# Reading a nanobody interface through its replacements

The target is bacterial 2-amino-4-hydroxy-6-hydroxymethyldihydropteridine diphosphokinase.

Target sequence: MRYFLSLGSNLGDKEKNLILALFSLEKEGVEILKMSSLYETQPVDFPSQPWFYNQLVEVRTKANPEALLDLVKKIEQKMGRKRGQKKGPRIIDIDIILAEDSVIRKKELEIPHPRMEKRNFVLLPFVEISSDTVHPVFNEDMKTLWKKSDDRSIVKQIKKQAGHKE

Starting nanobody, numbered sequentially along the chain: EVQLVESGGGLVQPGGSLTLSCAASGFTNSERSMAWYRQAPGKKRELVAGILANGIPLYMDSVKGRFTISRDNAKNSVYLQMNSLRAEDTAVYYCAAIELEIDNDFTYWGQGTLVTVSS

This is the structural model for those sequences.
């Protein structure tokens, strides 16, 4: 089954945290198919928080959505939930954005992820790697959702050298 | 017993190139994620590059475009091609096998190989 996952980090060495999360996903049998660039993103809720690095990945796994959620939560706990940690900035967040054309509305599992269409830190990386993917509820592709977005948060692609040539 | 043996370090001029090799033994197979770390004098060990079991490379921004990680599963080896070397790349380079478990997190390390970038 194919999924899109959004990875985020705003604590510690953010770039390392994203890479280690990819290693953890692979070790747990989640195959990474495509990866977006890293994006530096403005915190939406609390301006005083450190800025995020965000990345979208397309993955494949035999896990159903509930099993994938449990796996993702275990990775988040191992990486970000040492003794004494509570709410606030996180070493890693991993969100299930889409599960093919599935629509799931459960207490702890909503797919498509709620309000993904209002979040440029999801949409812009999505346009980078899979702009023609259709949101199964709105029946619009990611490019269209991004163009319609009125999200004002800053989302910047992180590139040292933008080589459009070899 | 898992063993990782780095080689290929040495002295090189700025702008030069080196290839590091990591020979692995004690794995049942070469299906694990592998990584290169480095430690400059007086600094913490830092991740440089990784390679997923399916061959997808991952790079820290400081080396992206200059370094290339690769794997030869038949030789049970991982390589780091380092190009356009700079003085700040001077460090001991370590090969690591990433073993992440939910309850325990082991990373196997080699002995390191010294890379010195100097005129």

Every structure and outcome here is a computational prediction, and none comes from an experiment.

## 1. E99N

What happens when E99N removes a charge from the binder's CDR3 loop? Predicted affinity is about the same, so the starting design remains the running best. Glu99 forms a salt bridge with target Lys27, whereas Asn99 finds no lasting partner. Binder Leu100 now rests against that lysine, which may offset the loss.

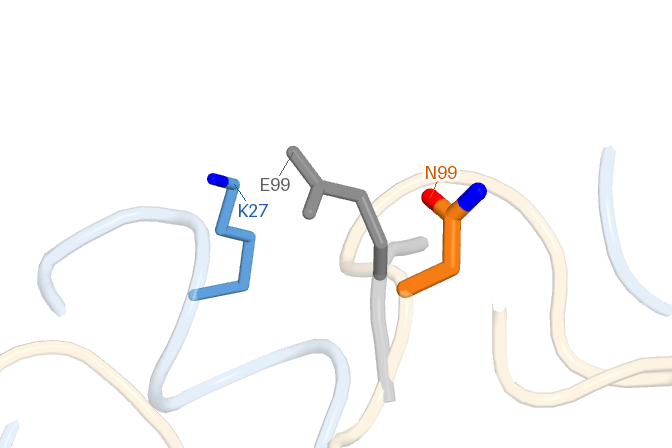
E99N beside target Lys27, with the old side chain gray, the new one orange and the target blue. Here and below, any dashes link polar atoms that lie close in one sampled model; the text counts only contacts that most of the models share.

## 2. G50S

How does CDR2 respond to the small side chain added by G50S? This candidate is predicted to bind far more weakly and is set aside. Gly50 only grazes target Phe23, and the serine version cannot be placed reliably on the target. There may be no room for a side chain here.

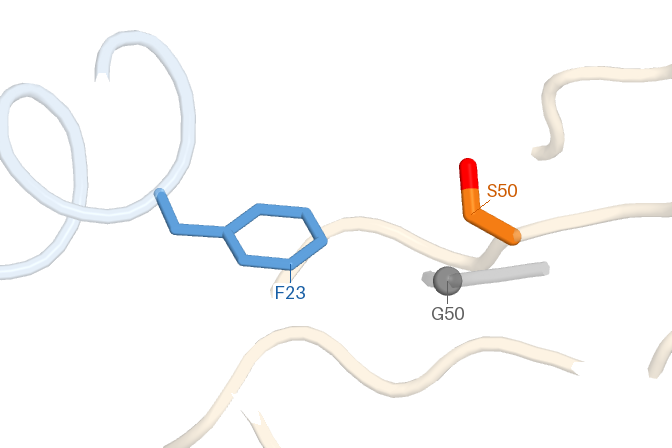
G50S with target Phe23.

## 3. S33Y and N54K

What about S33Y in CDR1 together with N54K in CDR2? Predicted affinity is much lower, and neither is kept. Ser33 lies against target Phe23 and hydrogen-bonds to Glu26. Binder Asn54 bonds through its backbone to the same glutamate and also reaches the backbone of target Ile32. The candidate has no dependable modelled arrangement; either larger side chain could disrupt these short-range bonds.

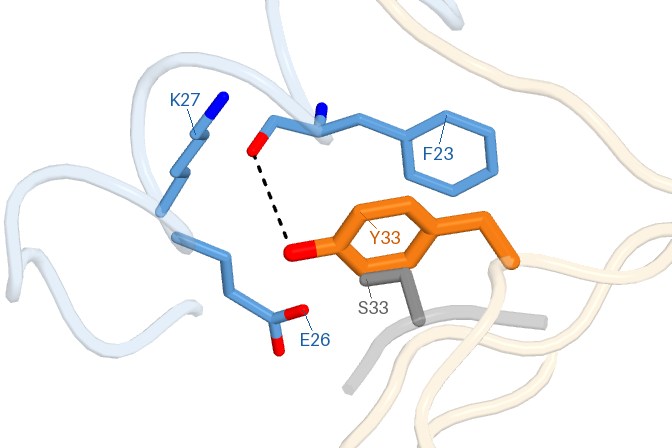
S33Y with target Phe23, Glu26 and Lys27.

## 4. L52H, N54Y and I102Y

What comes of adding rings through L52H and N54Y in CDR2 and I102Y in CDR3? The combination is predicted to destabilize the complex greatly and is dropped. In the running best, Leu52 nestles among target Phe23, Glu26 and Ile32, beside the hydrogen bonds of binder Asn54, while Ile102 skims target Lys78. With no trustworthy structure for the candidate, the loss cannot be traced to one replacement.

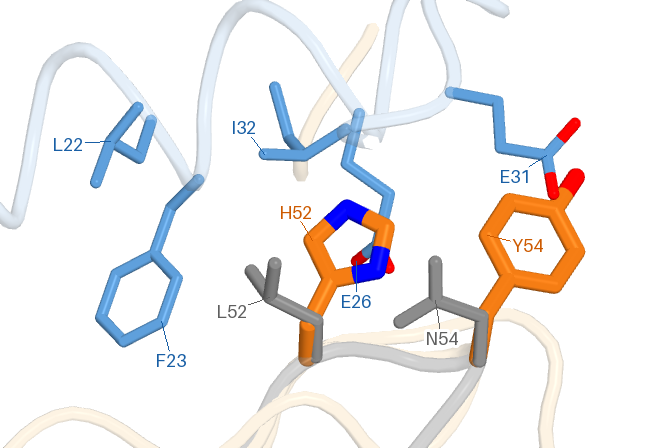
L52H and N54Y laid onto the earlier design's pose, with target Leu22, Phe23, Glu26, Glu31 and Ile32.

## 5. I51L

Does it matter where a side chain branches, as with I51L in CDR2? Predicted affinity is far lower, so isoleucine stays. Ile51 hardly meets target Phe23, and the leucine version has no reliable placement. Contacts do not explain this result, though Ile51 may support the loop's shape from within.

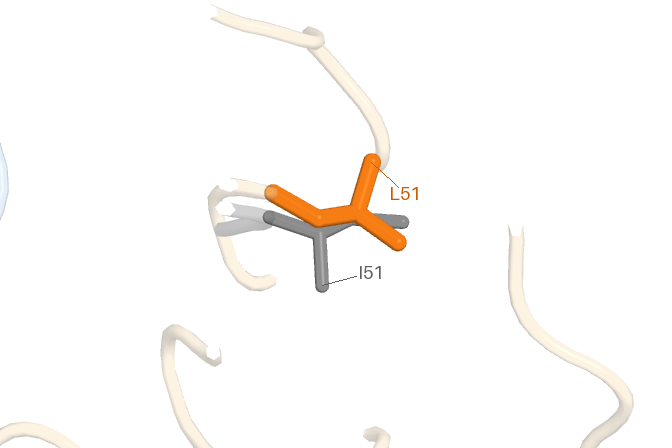
I51L, with no target residue near enough to draw.

## 6. L52F

How does an aromatic ring fare next door, with L52F? The candidate is predicted to bind more weakly, and Leu52 is retained. Phe52 keeps leucine's contacts with target Phe23, Glu26 and Ile32 and adds Leu22 and Met35, but the binder shifts. The ring probably makes room for itself at the expense of the overall fit.

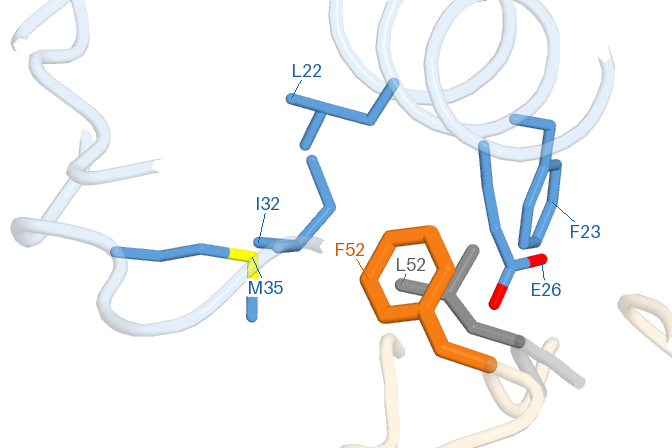
L52F among target Leu22, Phe23, Glu26, Ile32 and Met35.

## 7. E101G

What if E101G removes a CDR3 side chain altogether? Predicted affinity is higher, and this becomes the running best. Glu101 merely brushes target Lys78, whereas Gly101 hydrogen-bonds to it through the backbone. Its neighbours gain backbone bonds too: Leu100 to target Ser24, and Ile102 to target Glu28, against which it also settles. Glycine's small size and flexibility seem to let the loop approach more closely. Removing a negative charge near target Glu28 may also help.

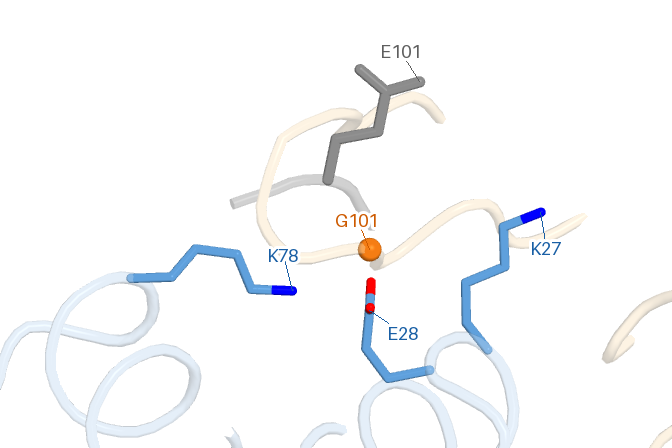
E101G with target Lys27, Glu28 and Lys78.

## 8. L52I and L100G

What does another CDR3 glycine, L100G, do alongside L52I in CDR2? The pair is predicted to destabilize the complex severely and is discarded. Leu100 now lies across target Leu20, Phe23 and Ser24, with backbone bonds to Ser24 and Lys78. The candidate yields no convincing bound structure. Losing that side chain could be responsible, as could altered branching at binder position 52, next to target Phe23.

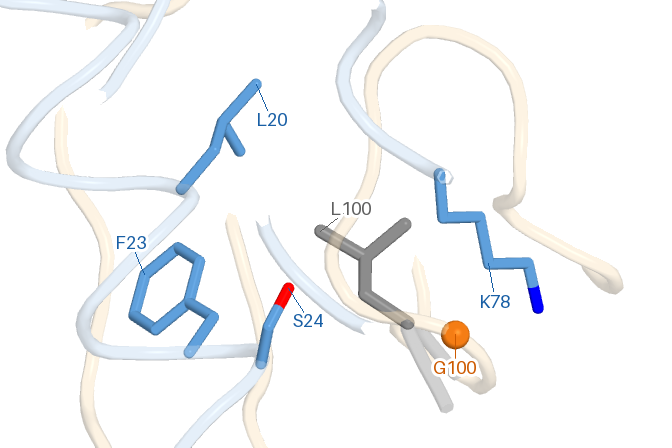
L100G with target Leu20, Phe23, Ser24 and Lys78.

## 9. N54S, Y59F and L100V

What follows from trimming side chains with N54S and Y59F in CDR2 and L100V in CDR3? Predicted affinity is lower, so the running best stands. Ser54 keeps the backbone bond to target Glu26 but loses the bond to Ile32. Val100 only skims the target helix that leucine rests on, and binder Glu99 loses its salt bridge to target Lys27. Phe59, like tyrosine, scarcely reaches target Glu15 and Ile19, making the other two replacements likelier causes.

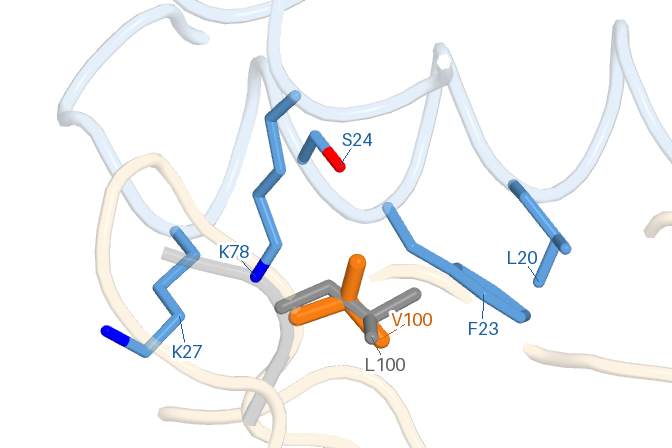
L100V with target Leu20, Phe23, Ser24, Lys27 and Lys78.

## 10. G101I

How does CDR3 take a branched hydrophobic residue, G101I? It is predicted to bind more weakly, and glycine stays. Ile101 leans on target Lys27 but lacks the backbone bond to Lys78. Binder Leu100 loses its contact with target Leu20 and its bond to Ser24, while Ile102 leaves target Leu71. As with glutamate, bulk here appears to hold the neighbours away.

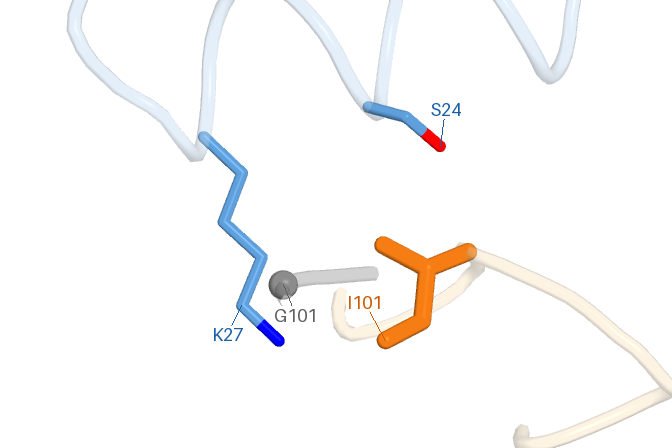
G101I with target Ser24 and Lys27, the old binder laid onto the new pose.

## 11. L58D

What if L58D puts a charge into CDR2? Predicted affinity is much lower, and the replacement is rejected. Leu58 covers a hydrophobic patch of target Ile19, Leu22, Phe23 and Met35. Asp58 reaches only Ile19 and Met35 of that patch, and binder Leu100 also loses target Phe23. A carboxylate here probably gives up water without gaining a polar partner.

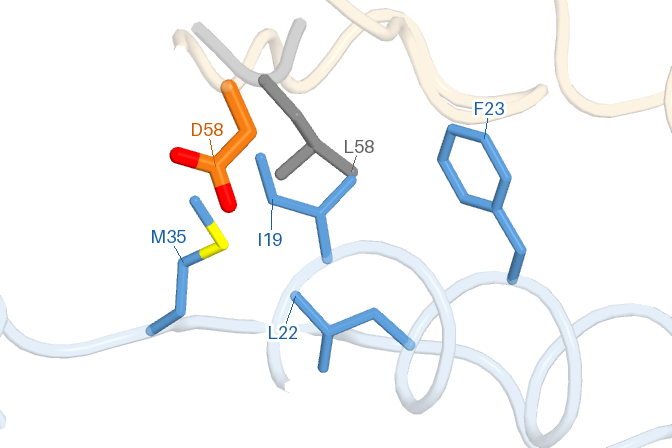
L58D with target Ile19, Leu22, Phe23 and Met35.

## 12. S33A and G101S

Do exchanges among small residues, S33A in CDR1 and G101S in CDR3, make a difference? Predicted affinity is essentially unchanged, and the running best holds. Ala33 stays against target Phe23 but cannot make serine's bond to Glu26. Ser101 preserves the backbone bond to target Lys78 and meets Lys27, while binder Leu100 loses target Phe23. Both positions seem to tolerate small residues, although opposing effects could be cancelling.

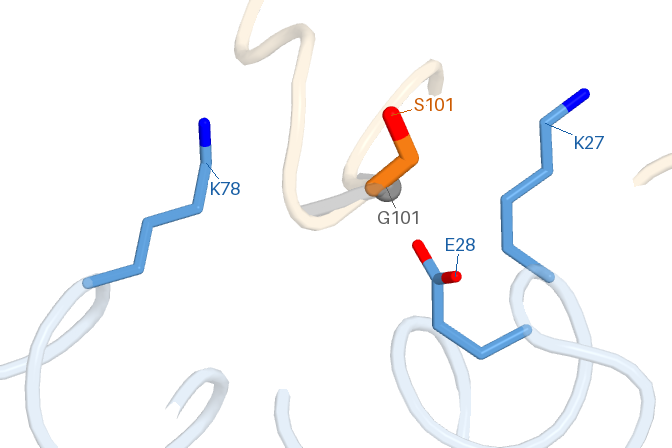
G101S with target Lys27, Glu28 and Lys78.

## 13. S33L, Y59A and I98F

What happens when each CDR changes, through S33L, Y59A and I98F? This candidate is predicted to bind far more weakly and is not kept. Leu33 retains target Phe23 without the Glu26 bond, Phe98 meets target Lys27 instead of Phe23, and position 59 remains peripheral. The binder shifts: its Leu47 trades target Ile19 for Phe23, its Ile56 loses target Ile32, and its Met60 loses target Glu15. Crowding around target Phe23 is a plausible cause.

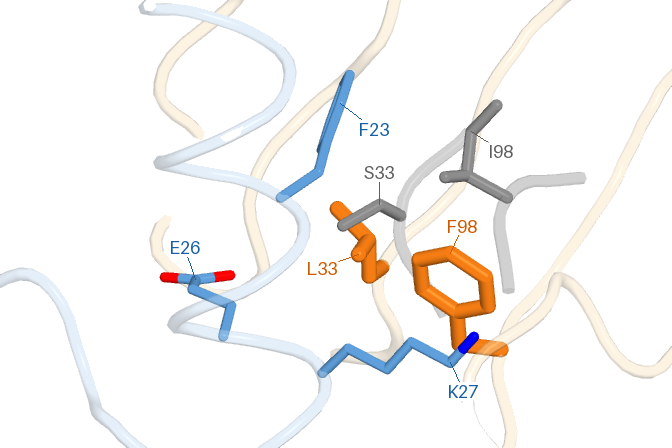
S33L and I98F with target Phe23, Glu26 and Lys27.

## 14. I56L, L58I and I102R

How do the CDR2 isomer swaps I56L and L58I combine with I102R in CDR3? Together they are predicted to destabilize the complex substantially, and all are dropped. Leu56 keeps target Met35 but loses Ile32, and Ile58 loses target Phe23. Ile102 sits against target Glu28, Leu71 and Lys74, whereas Arg102 only grazes target Lys78. Binder Leu100 loses its packing as well. Both altered shape and a positive charge near lysines may contribute.

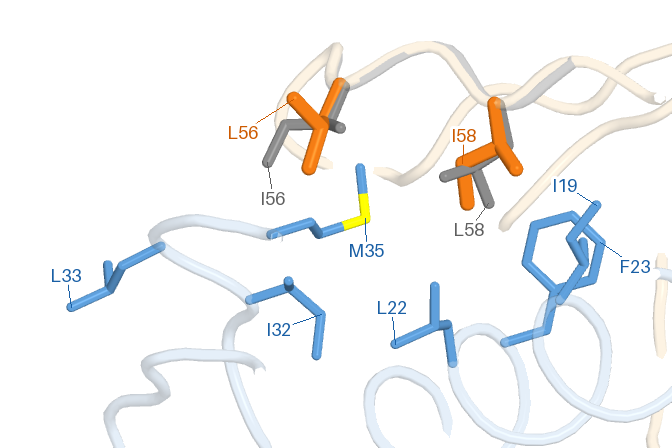
L58I and I56L with target Ile19, Leu22, Phe23, Ile32, Leu33 and Met35.

## 15. N29F and L100I

What do N29F in CDR1 and L100I in CDR3 bring? The candidate is predicted to bind more tightly, and both enter the running best. Neither Asn29 nor Phe29 has a steady target partner. Ile100 gives up leucine's close packing and backbone bonds, only brushing target Leu20, Phe23, Ser24 and Lys27. Binder Ile102 gains target Ile75, but the contacts do not readily explain the improvement, and neither replacement can take sole credit.

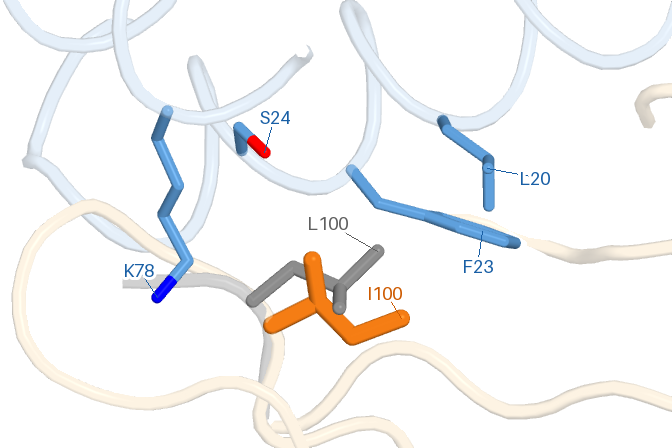
L100I with target Leu20, Phe23, Ser24 and Lys78.

## 16. N54D and G101I

How does G101I behave in this CDR3, paired with N54D in CDR2? Predicted affinity is far lower, and neither carries forward. In the running best, Asn54 bonds to the backbone of target Ile32, and Gly101 lies lightly by target Ser24, Lys27, Glu28 and Lys78. The candidate's placement is unresolved. Aspartate lacks asparagine's side-chain hydrogen-bond donor and might repel target Glu26, while isoleucine may again crowd CDR3.

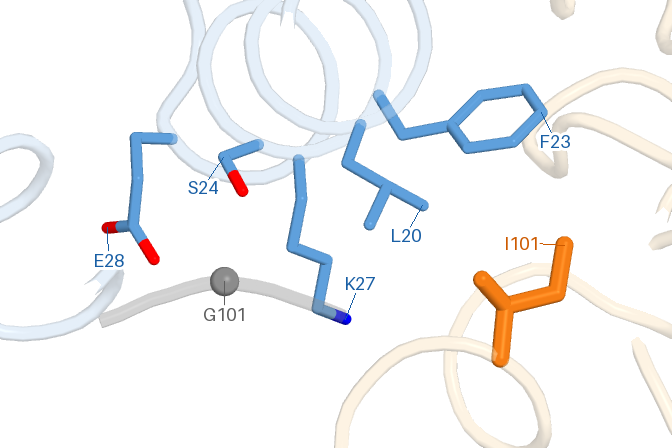
G101I laid onto the earlier design's pose, with target Leu20, Phe23, Ser24, Lys27 and Glu28.

## 17. S33A, E99N and I100L

What results from S33A in CDR1 with E99N and I100L in CDR3? The trio is predicted to stabilize the complex and gives a new running best. Ala33 keeps target Phe23 while losing the Glu26 bond. Asn99 replaces the salt bridge to target Lys27 with a hydrogen bond and close contact. Leu100 regains target Leu20, Phe23 and Ser24, along with backbone bonds to Ser24 and Lys78, and binder Asp105 gains a salt bridge to that Lys78. A better-seated CDR3 is a reasonable inference, though the gain belongs to the set.

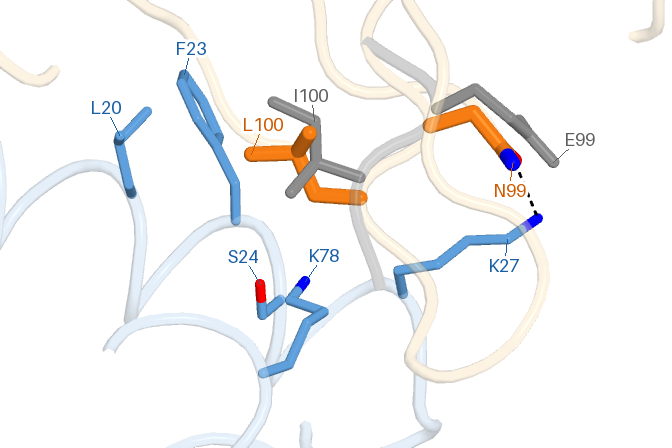
I100L and E99N with target Leu20, Phe23, Ser24, Lys27 and Lys78.

## 18. I98V and I102W

What if one CDR3 residue shrinks and another grows, with I98V and I102W? Predicted affinity is much lower, leaving the running best in place. Val98 still meets target Phe23. Trp102 lies against target Ile75 and Lys78 but loses isoleucine's contacts with Glu28 and Lys74, including the backbone bond. Binder Asn99 no longer presses on target Lys27, nor Leu100 on target Leu20 and Ser24, suggesting that the large ring displaces the loop.

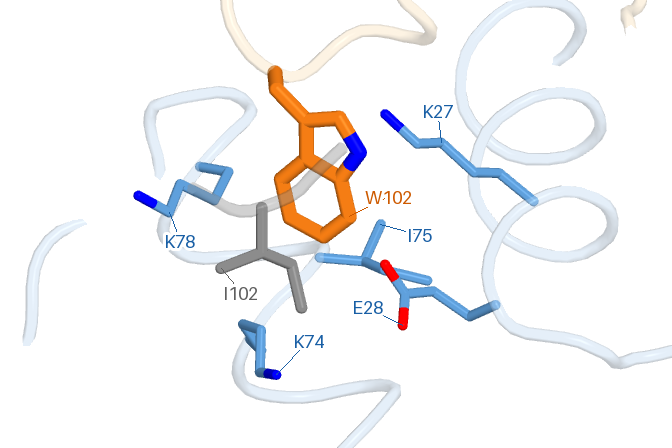
I102W with target Lys27, Glu28, Lys74, Ile75 and Lys78, the old binder laid onto the new pose.

## What the predictions favor

Candidate 17 is the overall best, with far higher predicted affinity than the start. It carries N29F, S33A, E99N and E101G.

Its sequence: EVQLVESGGGLVQPGGSLTLSCAASGFTFSERAMAWYRQAPGKKRELVAGILANGIPLYMDSVKGRFTISRDNAKNSVYLQMNSLRAEDTAVYYCAAINLGIDNDFTYWGQGTLVTVSS

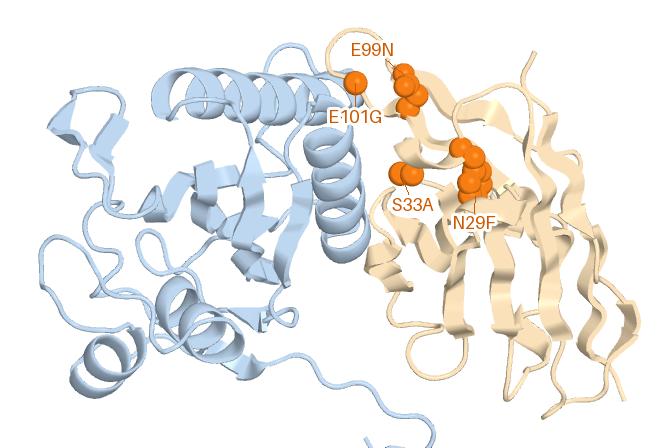
The whole final complex, with the target pale blue, the binder pale orange and the side chains that differ from the start as orange spheres.

So what does this target want? The predictions favor closely fitted aliphatic side chains around target Phe23 and the adjoining Ile19, Leu22, Ile32 and Met35. Binder Leu52, Ile56, Leu58 and Ile98 supply them, with a small alanine or serine at position 33. Asn54 adds hydrogen bonds to target Glu26 and Ile32, while framework Leu47 and Met60 cover the area around target Lys16.

In CDR3, they favor a small residue at 101, which appears to let Leu100 and Ile102 settle on the target's helices and bond through their backbones. Polar partners meet the target's lysines: binder Asn99 for Lys27, and binder Asp105 for Lys78 and Lys82.

Single replacements argue against aspartate at binder position 58, phenylalanine at 52 and bulk at 101, and for preserving Gly50 and Ile51 despite their slight contact. Combined replacements warn, less specifically, against large residues at 33, replacing Asn54, and aromatic or positively charged residues at 102.